Side-chain swaps in a minibinder against a MarR family regulator

A protein surface that mixes arginines and acidic groups with small nonpolar patches poses an awkward problem, since a partner must cover the hydrocarbon without stranding the charges beside it. Such a surface was presented by a MarR family winged helix-turn-helix transcriptional regulator from Amycolatopsis. All structures and binding outcomes here were computed, and none was measured in an assay.

Target sequence: MTRTTGTEGRPLVPEELSDRVDCLLSKVAEAVRKDTDATFASLDIRGAHHSVLRMLGVCGPLAQKDLAARLRVDSSTIVDLVDQLEGRGLAERRRDLKDRRVYLVELTESGQRLLAAADERVGGLRRDVFAALSAAEYEQLRGLLDKLSTRWTTSA

Starting binder: NLELYKIAKKLFQALAAIYALAILKNGGKNDEELRRFRRIYRRAYRAYRRARYEYEEEVDEEEQ

Computed backbone of the complex, before any changes:
């Protein structure tokens, strides 16, 4: 008798489609992405900015071409992203001492602080989103998604 | 141009740090005070970028 649609009303997937795994997967992914986008917007950045900041946090200073290669984006895109981050004081370019034609991009202190805040907030969001799953269920889901993803993995 | 570059860099970095702290404290909400401050530090960024370009161009020419 008590059918729960949530306190705000409507389930994420219509009942007529609730047994379709592809529909559930698509709608859950869309909801998670919207929440993640809102998290980055609260820090006045976009997901692409976070990707650059995180790559620099993991790898240390990188040339723009190396950033582009690692993030799999074209060179004009990485130039724009780095310009935007530099204009926010979150990253800066400096000339490589070994080759002054090359700029290395690195995080500033503000960039490191913002990256840490972004990672903490995404981590909190992840805990909330997946709270309905046990640790074992989460690991099963991760493994199944990883298995599915091999369909689109290149042979390189 | 070295002294202009150094001054412009320090000013921009200070203003950008203040903005970054404001974002962390209050979030990236689009309120009028943050928009006004964003315009200020963006002008400082442009001045810094110009000063850096001119200094680096001068250094490059001296080494040719």
């Amino acid at each position: 008798m008590t059918r729960t649609t949530g306190t705000e009303g409507r389930p994420l997937v219509p009942e007529e489609l609730s047994d379709r795994v592809d529909c559930l997967l698509s709608k859950v992914a869309e909801a998670v992405r919207k929440d993640t986008d809102a998290t980055f917007a609260s820090l006045d950045i976009r997901g692409a900015h976070h990707s650059v900041l995180r790559m620099l946090g993991v790898c240390g200073p990188l040339a723009q071409k190396d950033l582009a290669a690692r993030l799999r984006v074209d060179s004009s895109t990485i130039v724009d992203l780095v310009d935007q981050l530099e204009g926010r004081g979150l990253a800066e370019r400096r000339r490589d001492l070994k080759d002054r034609r090359v700029y290395l991009v690195e995080l500033t202190e503000s960039g490191q602080r913002l990256l840490a805040a972004a990672d903490e907030r995404v981590g909190g969001l992840r805990r909330d989103v997946f709270a309905a799953l046990s640790a074992a269920e989460y690991e099963q889901l991760r493994g199944l998604l990883d298995k599915l993803s091999t369909r689109w993995t290149t042979s390189a | 141009n070295l002294e202009l570059y150094k001054i412009a860099k320090k000013l921009f970095q200070a203003l950008a740090a203040i903005y970054a702290l404001a974002i962390l404290k209050n979030g990236g909400k689009n309120d009028e005070e943050l928009r006004r401050f964003r315009r200020i530090y963006r002008r400082a960024y442009r001045a810094y970028r110009r000063a850096r370009y001119e200094y680096e161009e001068e250094v490059d020419e001296e080494e040719q």

The binder had 64 residues, arranged as two helices joined by a loop, and the model could not initially place it on the target with confidence. Each variant was made from the best design so far, the incumbent, and compared with it.

(1) Given R49H, the model expected diminished binding. The swap put a shorter, largely neutral side chain in the binder's second helix. Neither design had a reliable placement, so no contact could explain the difference, and the starting design remained the incumbent.

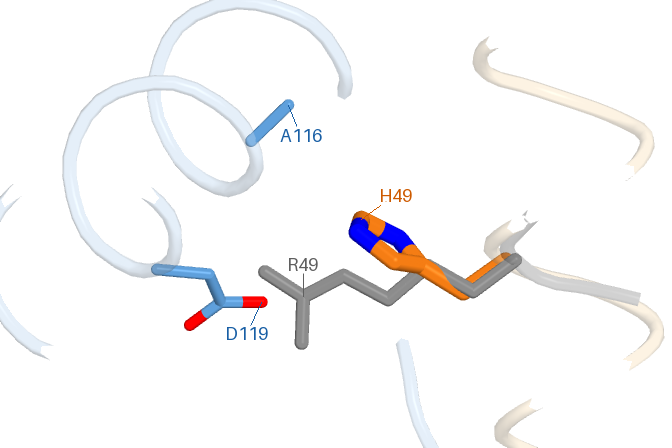
R49H near target A116 and D119, with the old binder laid onto the new pose, the old side chain gray, the new one orange and target residues blue. In every panel, a dashed line is a polar contact in that particular model; some don't hold up in repeat predictions, and the text doesn't count them.

(2) For the F12Y variant, predicted affinity declined. The swap added a hydroxyl to an aromatic ring in the first helix, but the pose was uncertain both before and after, leaving the cause unknown. F12 was kept.

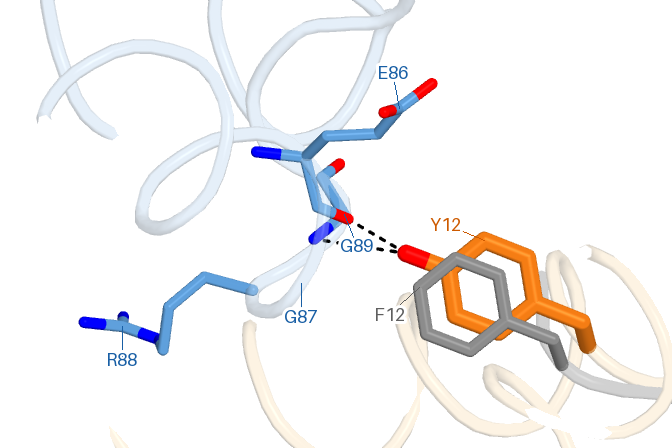
F12Y with target E86, G87, R88 and G89.

(3) With L24I, modelled binding came out stronger than for the incumbent, and a credible pose emerged. In the first helix, I24 rested against target R113 and A117, while its backbone hydrogen-bonded to target R121. Leucine and isoleucine differ only in branching, so shape probably mattered at this patch of methyl and methylene groups. The variant became the incumbent.

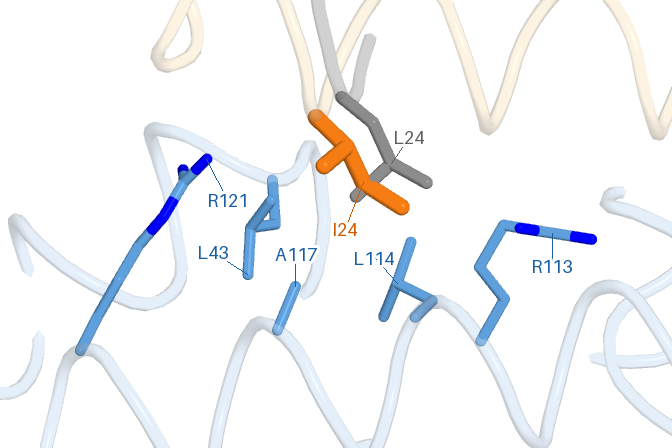
L24I with target L43, R113, L114, A117 and R121.

(4) When the first helix was modified by A17S/Y19N, predicted affinity fell sharply. Binder A17 had only grazed target S110, whereas Y19 had hydrogen-bonded to target D44 and lain against R88. The variant lost its defined pose and was discarded. Asparagine plausibly lacked the reach and flat face to serve both partners, although the serine's share was not isolated.

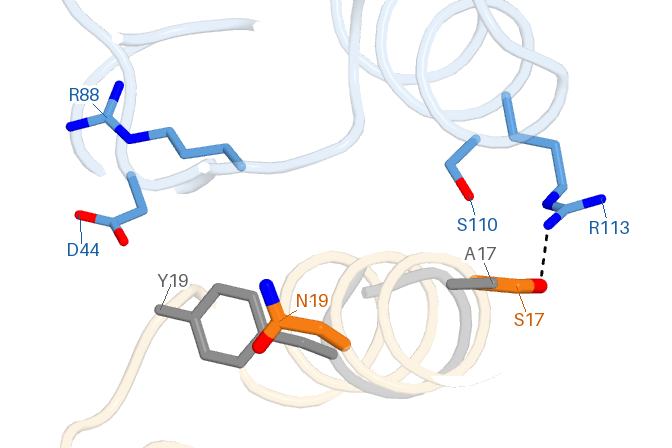
A17S/Y19N with target D44, R88, S110 and R113.

(5) Given Y45F/R52K in the second helix, the model expected improved binding. F45 covered target E86 and G87 as the tyrosine had, suggesting that the hydroxyl was dispensable. Binder R52 had formed a salt bridge with target E86 but sat close to the like charge of target R93; K52 kept the bridge and hydrogen-bonded to the R93 backbone. Reduced repulsion may have helped, though neither swap was tested alone. Both were carried forward.

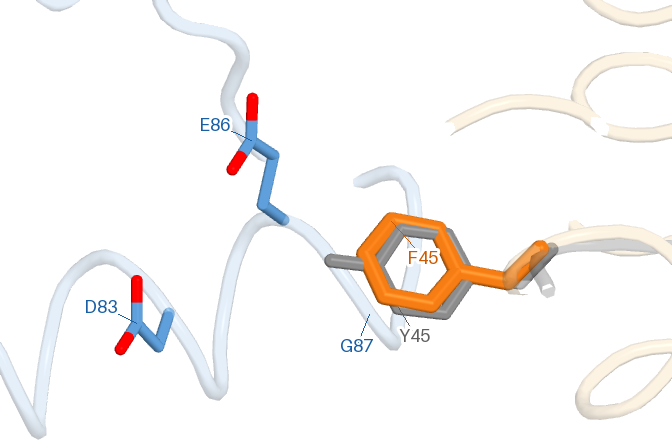
Y45F with target D83, E86 and G87.

(6) For the Q13L/G28L variant, predicted affinity declined steeply. Q13, in the first helix, had hydrogen-bonded to target E92, and G28, in the loop, had made a backbone-to-backbone hydrogen bond with target S42. Leucine cannot replace the glutamine's polar contact and may have crowded the loop, so either swap could have caused the loss of a dependable pose. Neither was kept.

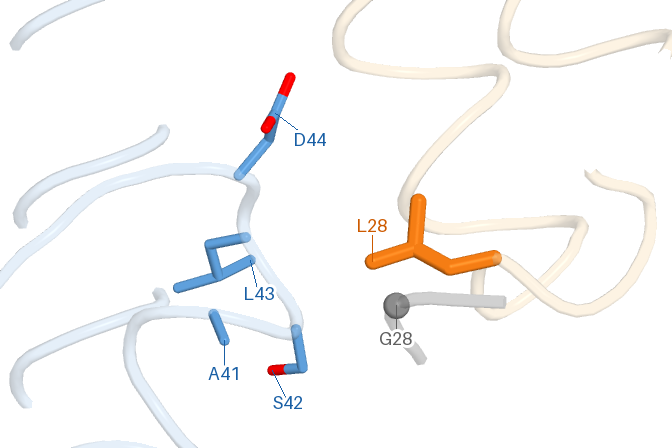
G28L laid onto the earlier design's pose, with target A41, S42, L43 and D44.

(7) With E56K/E63Q, computed binding came out weaker than for the incumbent. These second-helix glutamates had supplied a hydrogen bond to target Y103 and a salt bridge to target R100, respectively, and neither replacement held a lasting contact. Binder K52 also lost its bonds to target E86 and R93. Making this stretch more positive probably disfavored its approach to an arginine-rich surface, and the pair was dropped.

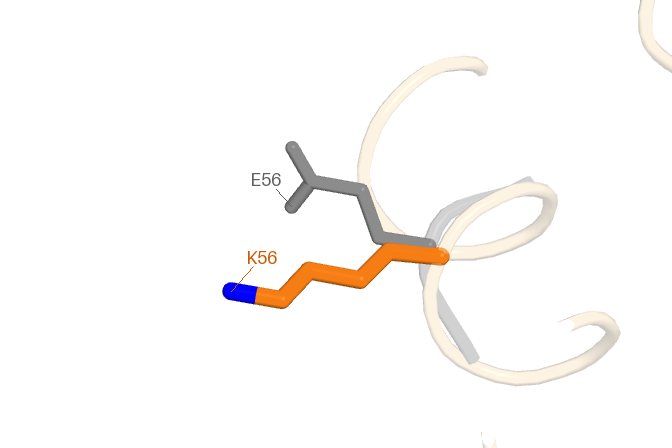
E56K with the old binder laid onto the new pose and no target residue close enough to draw.

(8) When the binder was modified by G28M/E56V, its predicted affinity fell greatly, and it could no longer be placed reliably. Methionine added bulk where the loop had bonded to the backbone of target S42, while valine removed the carboxylate that had bonded to target Y103. Both positions had already figured in unfavorable pairs, so the cause remained ambiguous. The incumbent stood.

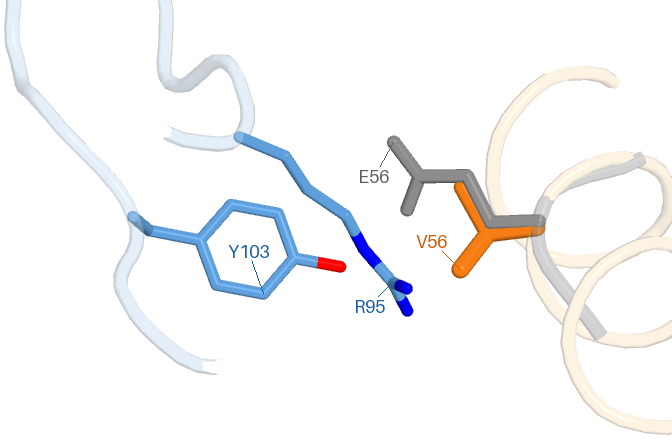
E56V laid onto the earlier design's pose, with target R95 and Y103.

(9) Given K6L, the model expected diminished binding. Neither side chain at this first-helix position touched the target consistently, so the contacts did not account for the result. The lysine was retained.

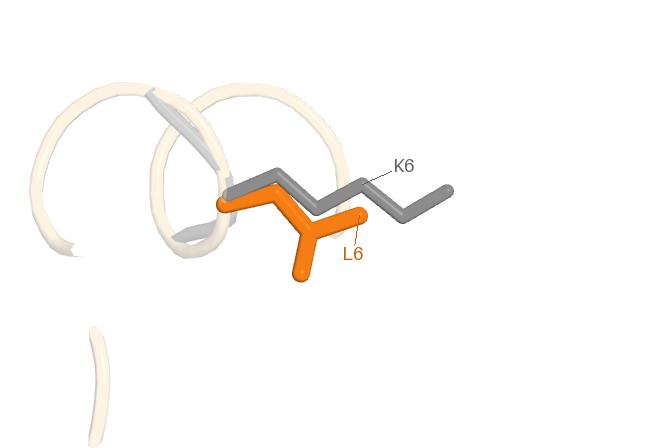
K6L, with no target residue close enough to draw.

(10) For the A16D variant, modelled affinity declined severely. The first-helix alanine had brushed target R88 and G89, and with aspartate no trustworthy pose remained. Although a nearby arginine might seem to invite an acid, the likely reading was that a larger, charged group could neither fit nor stay solvated so near the target backbone. A16 stayed.

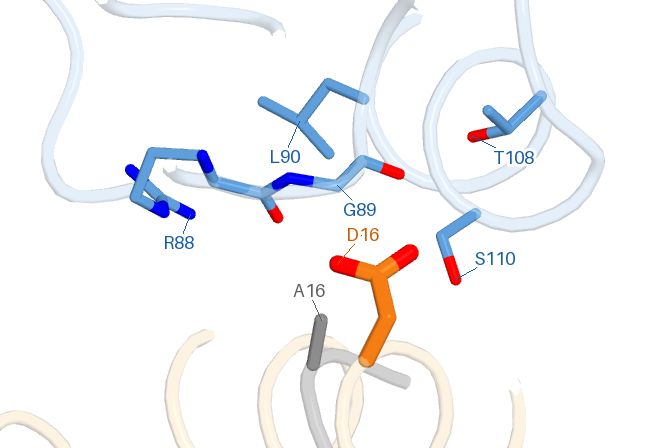
A16D laid onto the earlier design's pose, with target R88, G89, L90, T108 and S110.

(11) With K9P/D60E, predicted binding came out much weaker than for the incumbent, and the placement became uncertain. Binder K9 had formed a salt bridge with target E92, and binder D60 another with target R95. Proline removed a charge and could distort the first helix, whereas glutamate merely lengthened an acid in the second. Proline was thus the likelier cause, though unproven, and both swaps were rejected.

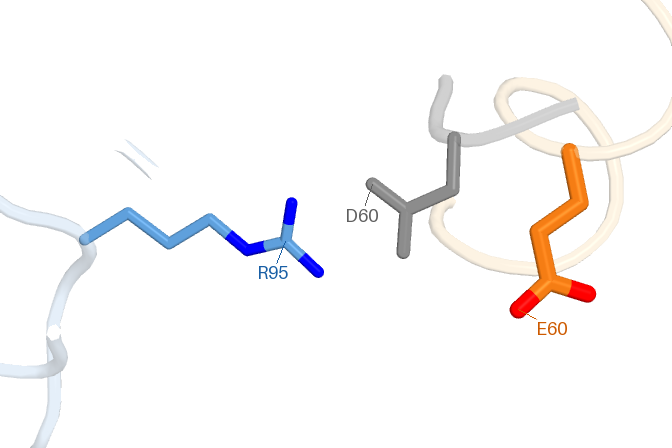
D60E laid onto the earlier design's pose, with target R95.

(12) When the first helix was modified by I23V, computed affinity held steady. Valine leaned on target L43 just as isoleucine had, implying that this hydrophobic contact did not depend on the extra carbon. With no clear gain, I23 was retained.

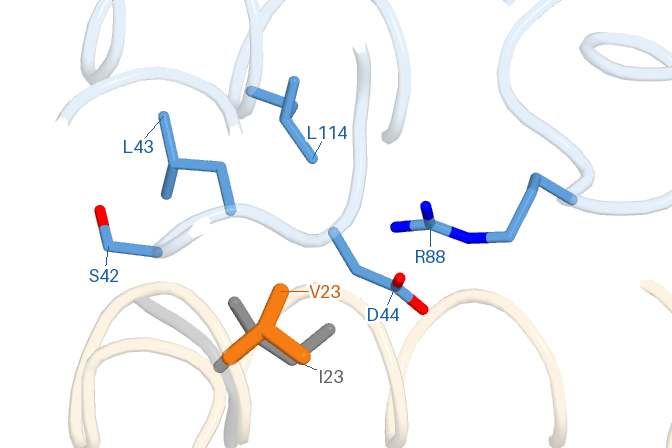
I23V with target S42, L43, D44, R88 and L114.

(13) Given I24K/D60P, the model expected greatly diminished binding. Binder I24 had sat against target A117 with its backbone bonded to R121, and binder D60 had paired with target R95. Lysine brought positive charge toward target arginines, while proline removed an acid and threatened the second helix. Either could explain why the model found no convincing pose, and the incumbent was unchanged.

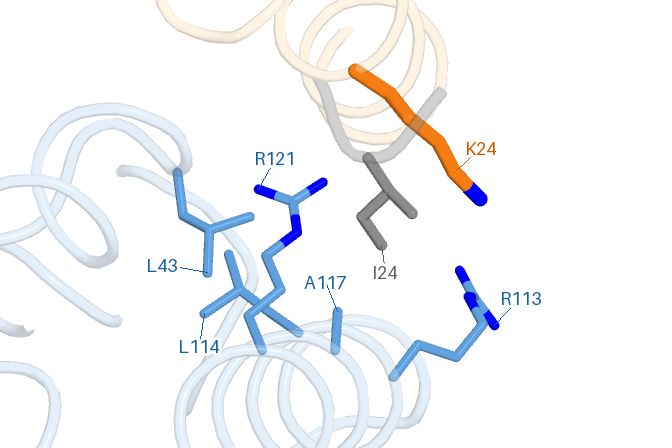
I24K with target L43, R113, L114, A117 and R121.

(14) For the A17G/G28A variant, predicted affinity improved. G17 still only skimmed target S110. In the loop, A28 preserved the backbone hydrogen bond to target S42 and added close contact with S42 and D44, although binder Y41 lost a hydrogen bond to target R88. A methyl group may have filled a space too small for leucine or methionine, but position 28 was never changed alone. Both swaps entered the incumbent.

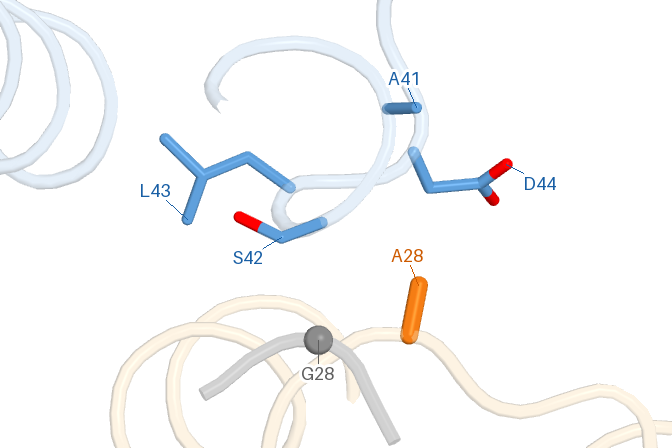
G28A with target A41, S42, L43 and D44.

(15) With I24R, modelled binding came out far weaker than for the incumbent. Isoleucine had nestled against target R113, L114 and A117, with its backbone bonded to R121; arginine left the pose unresolved. This single swap, consistent with the earlier lysine variant, suggested that a long cation was ill suited to a nonpolar patch flanked by arginines. I24 was kept.

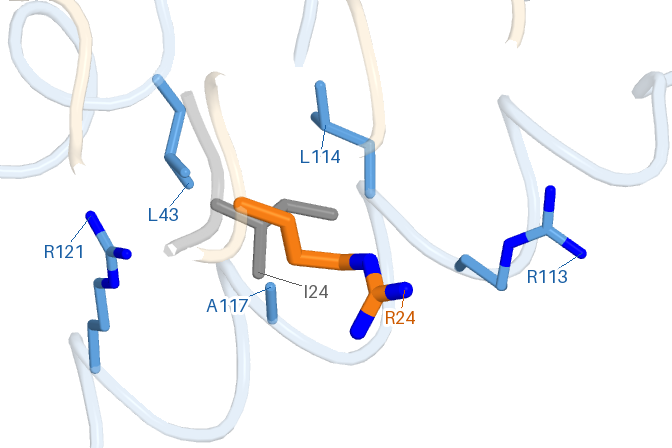
I24R with target L43, R113, L114, A117 and R121.

(16) When the first helix was modified by A20N, predicted affinity rose. Alanine had made only marginal contact with target S110, whereas asparagine hydrogen-bonded to both the backbone and the side chain of target R88. An amide can donate and accept hydrogen bonds without adding charge, which probably suited this spot. The variant became the incumbent.

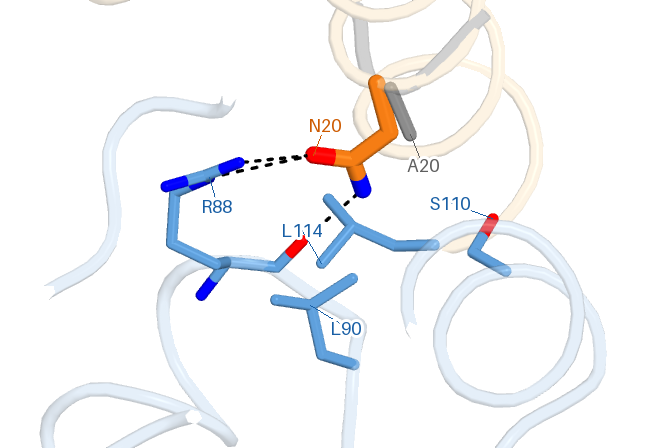
A20N with target R88, L90, S110 and L114.

(17) Given E63L, the model expected essentially unaltered binding. At the end of the second helix, a salt bridge with target R100 gave way to nonpolar contact with the same residue. The bridge therefore seemed replaceable, which pointed toward E56K as the more damaging swap in variant 7. E63 was retained.

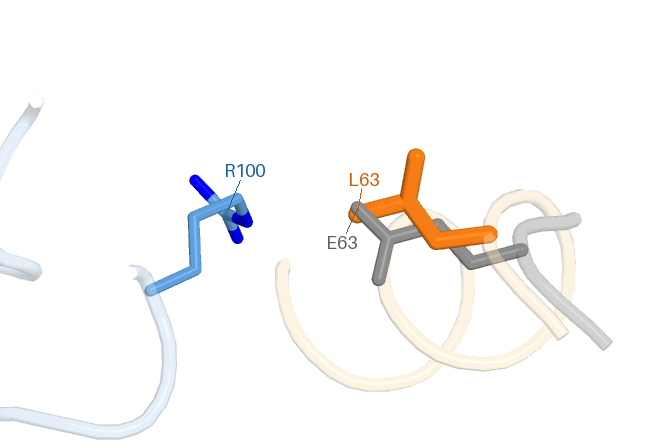
E63L with target R100.

The best design overall was variant 16, which carried A17G/A20N/L24I/G28A/Y45F/R52K. Its interface was confidently modelled, and its predicted binding far exceeded that of the start.

Final binder: NLELYKIAKKLFQALAGIYNLAIIKNGAKNDEELRRFRRIYRRAFRAYRRAKYEYEEEVDEEEQ

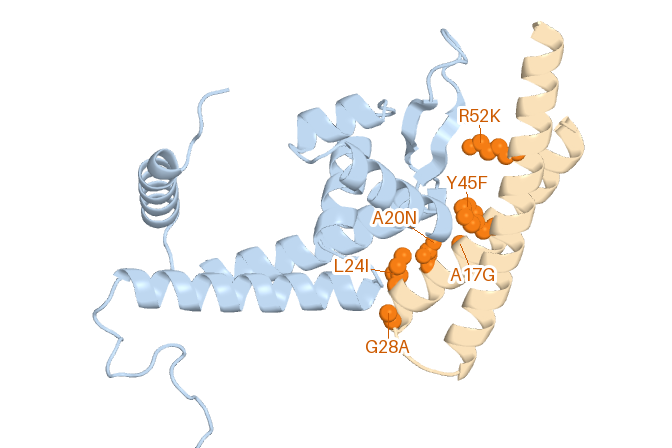
The final complex, with the target pale blue, the binder pale orange and side chains that differ from the start as orange spheres.

The predictions most clearly favored isoleucine at binder position 24, against target R113, L114 and A117, and a neutral amide at 20, bonded to target R88. A branched hydrophobe at 23, either isoleucine or valine, served target L43. Paired swaps gave more tentative support to alanine at 28 beside target S42, tyrosine at 19 between target D44 and R88, phenylalanine at 45 over target E86 and G87, and lysine at 52 facing target E86. Binder F12 and Y41 added aromatic contact along target G87 to G89.

Complementary charges completed the modelled interface: binder K9 met target E92, binder R38 met target D44, and binder E56 and D60 lay by target Y103 and R95, while position 63 accepted an acid or leucine beside target R100. The predictions disfavored a cation at binder position 24, an acid at 16 and, less certainly, bulk at 28, loss of the acid at 56 and proline within either helix.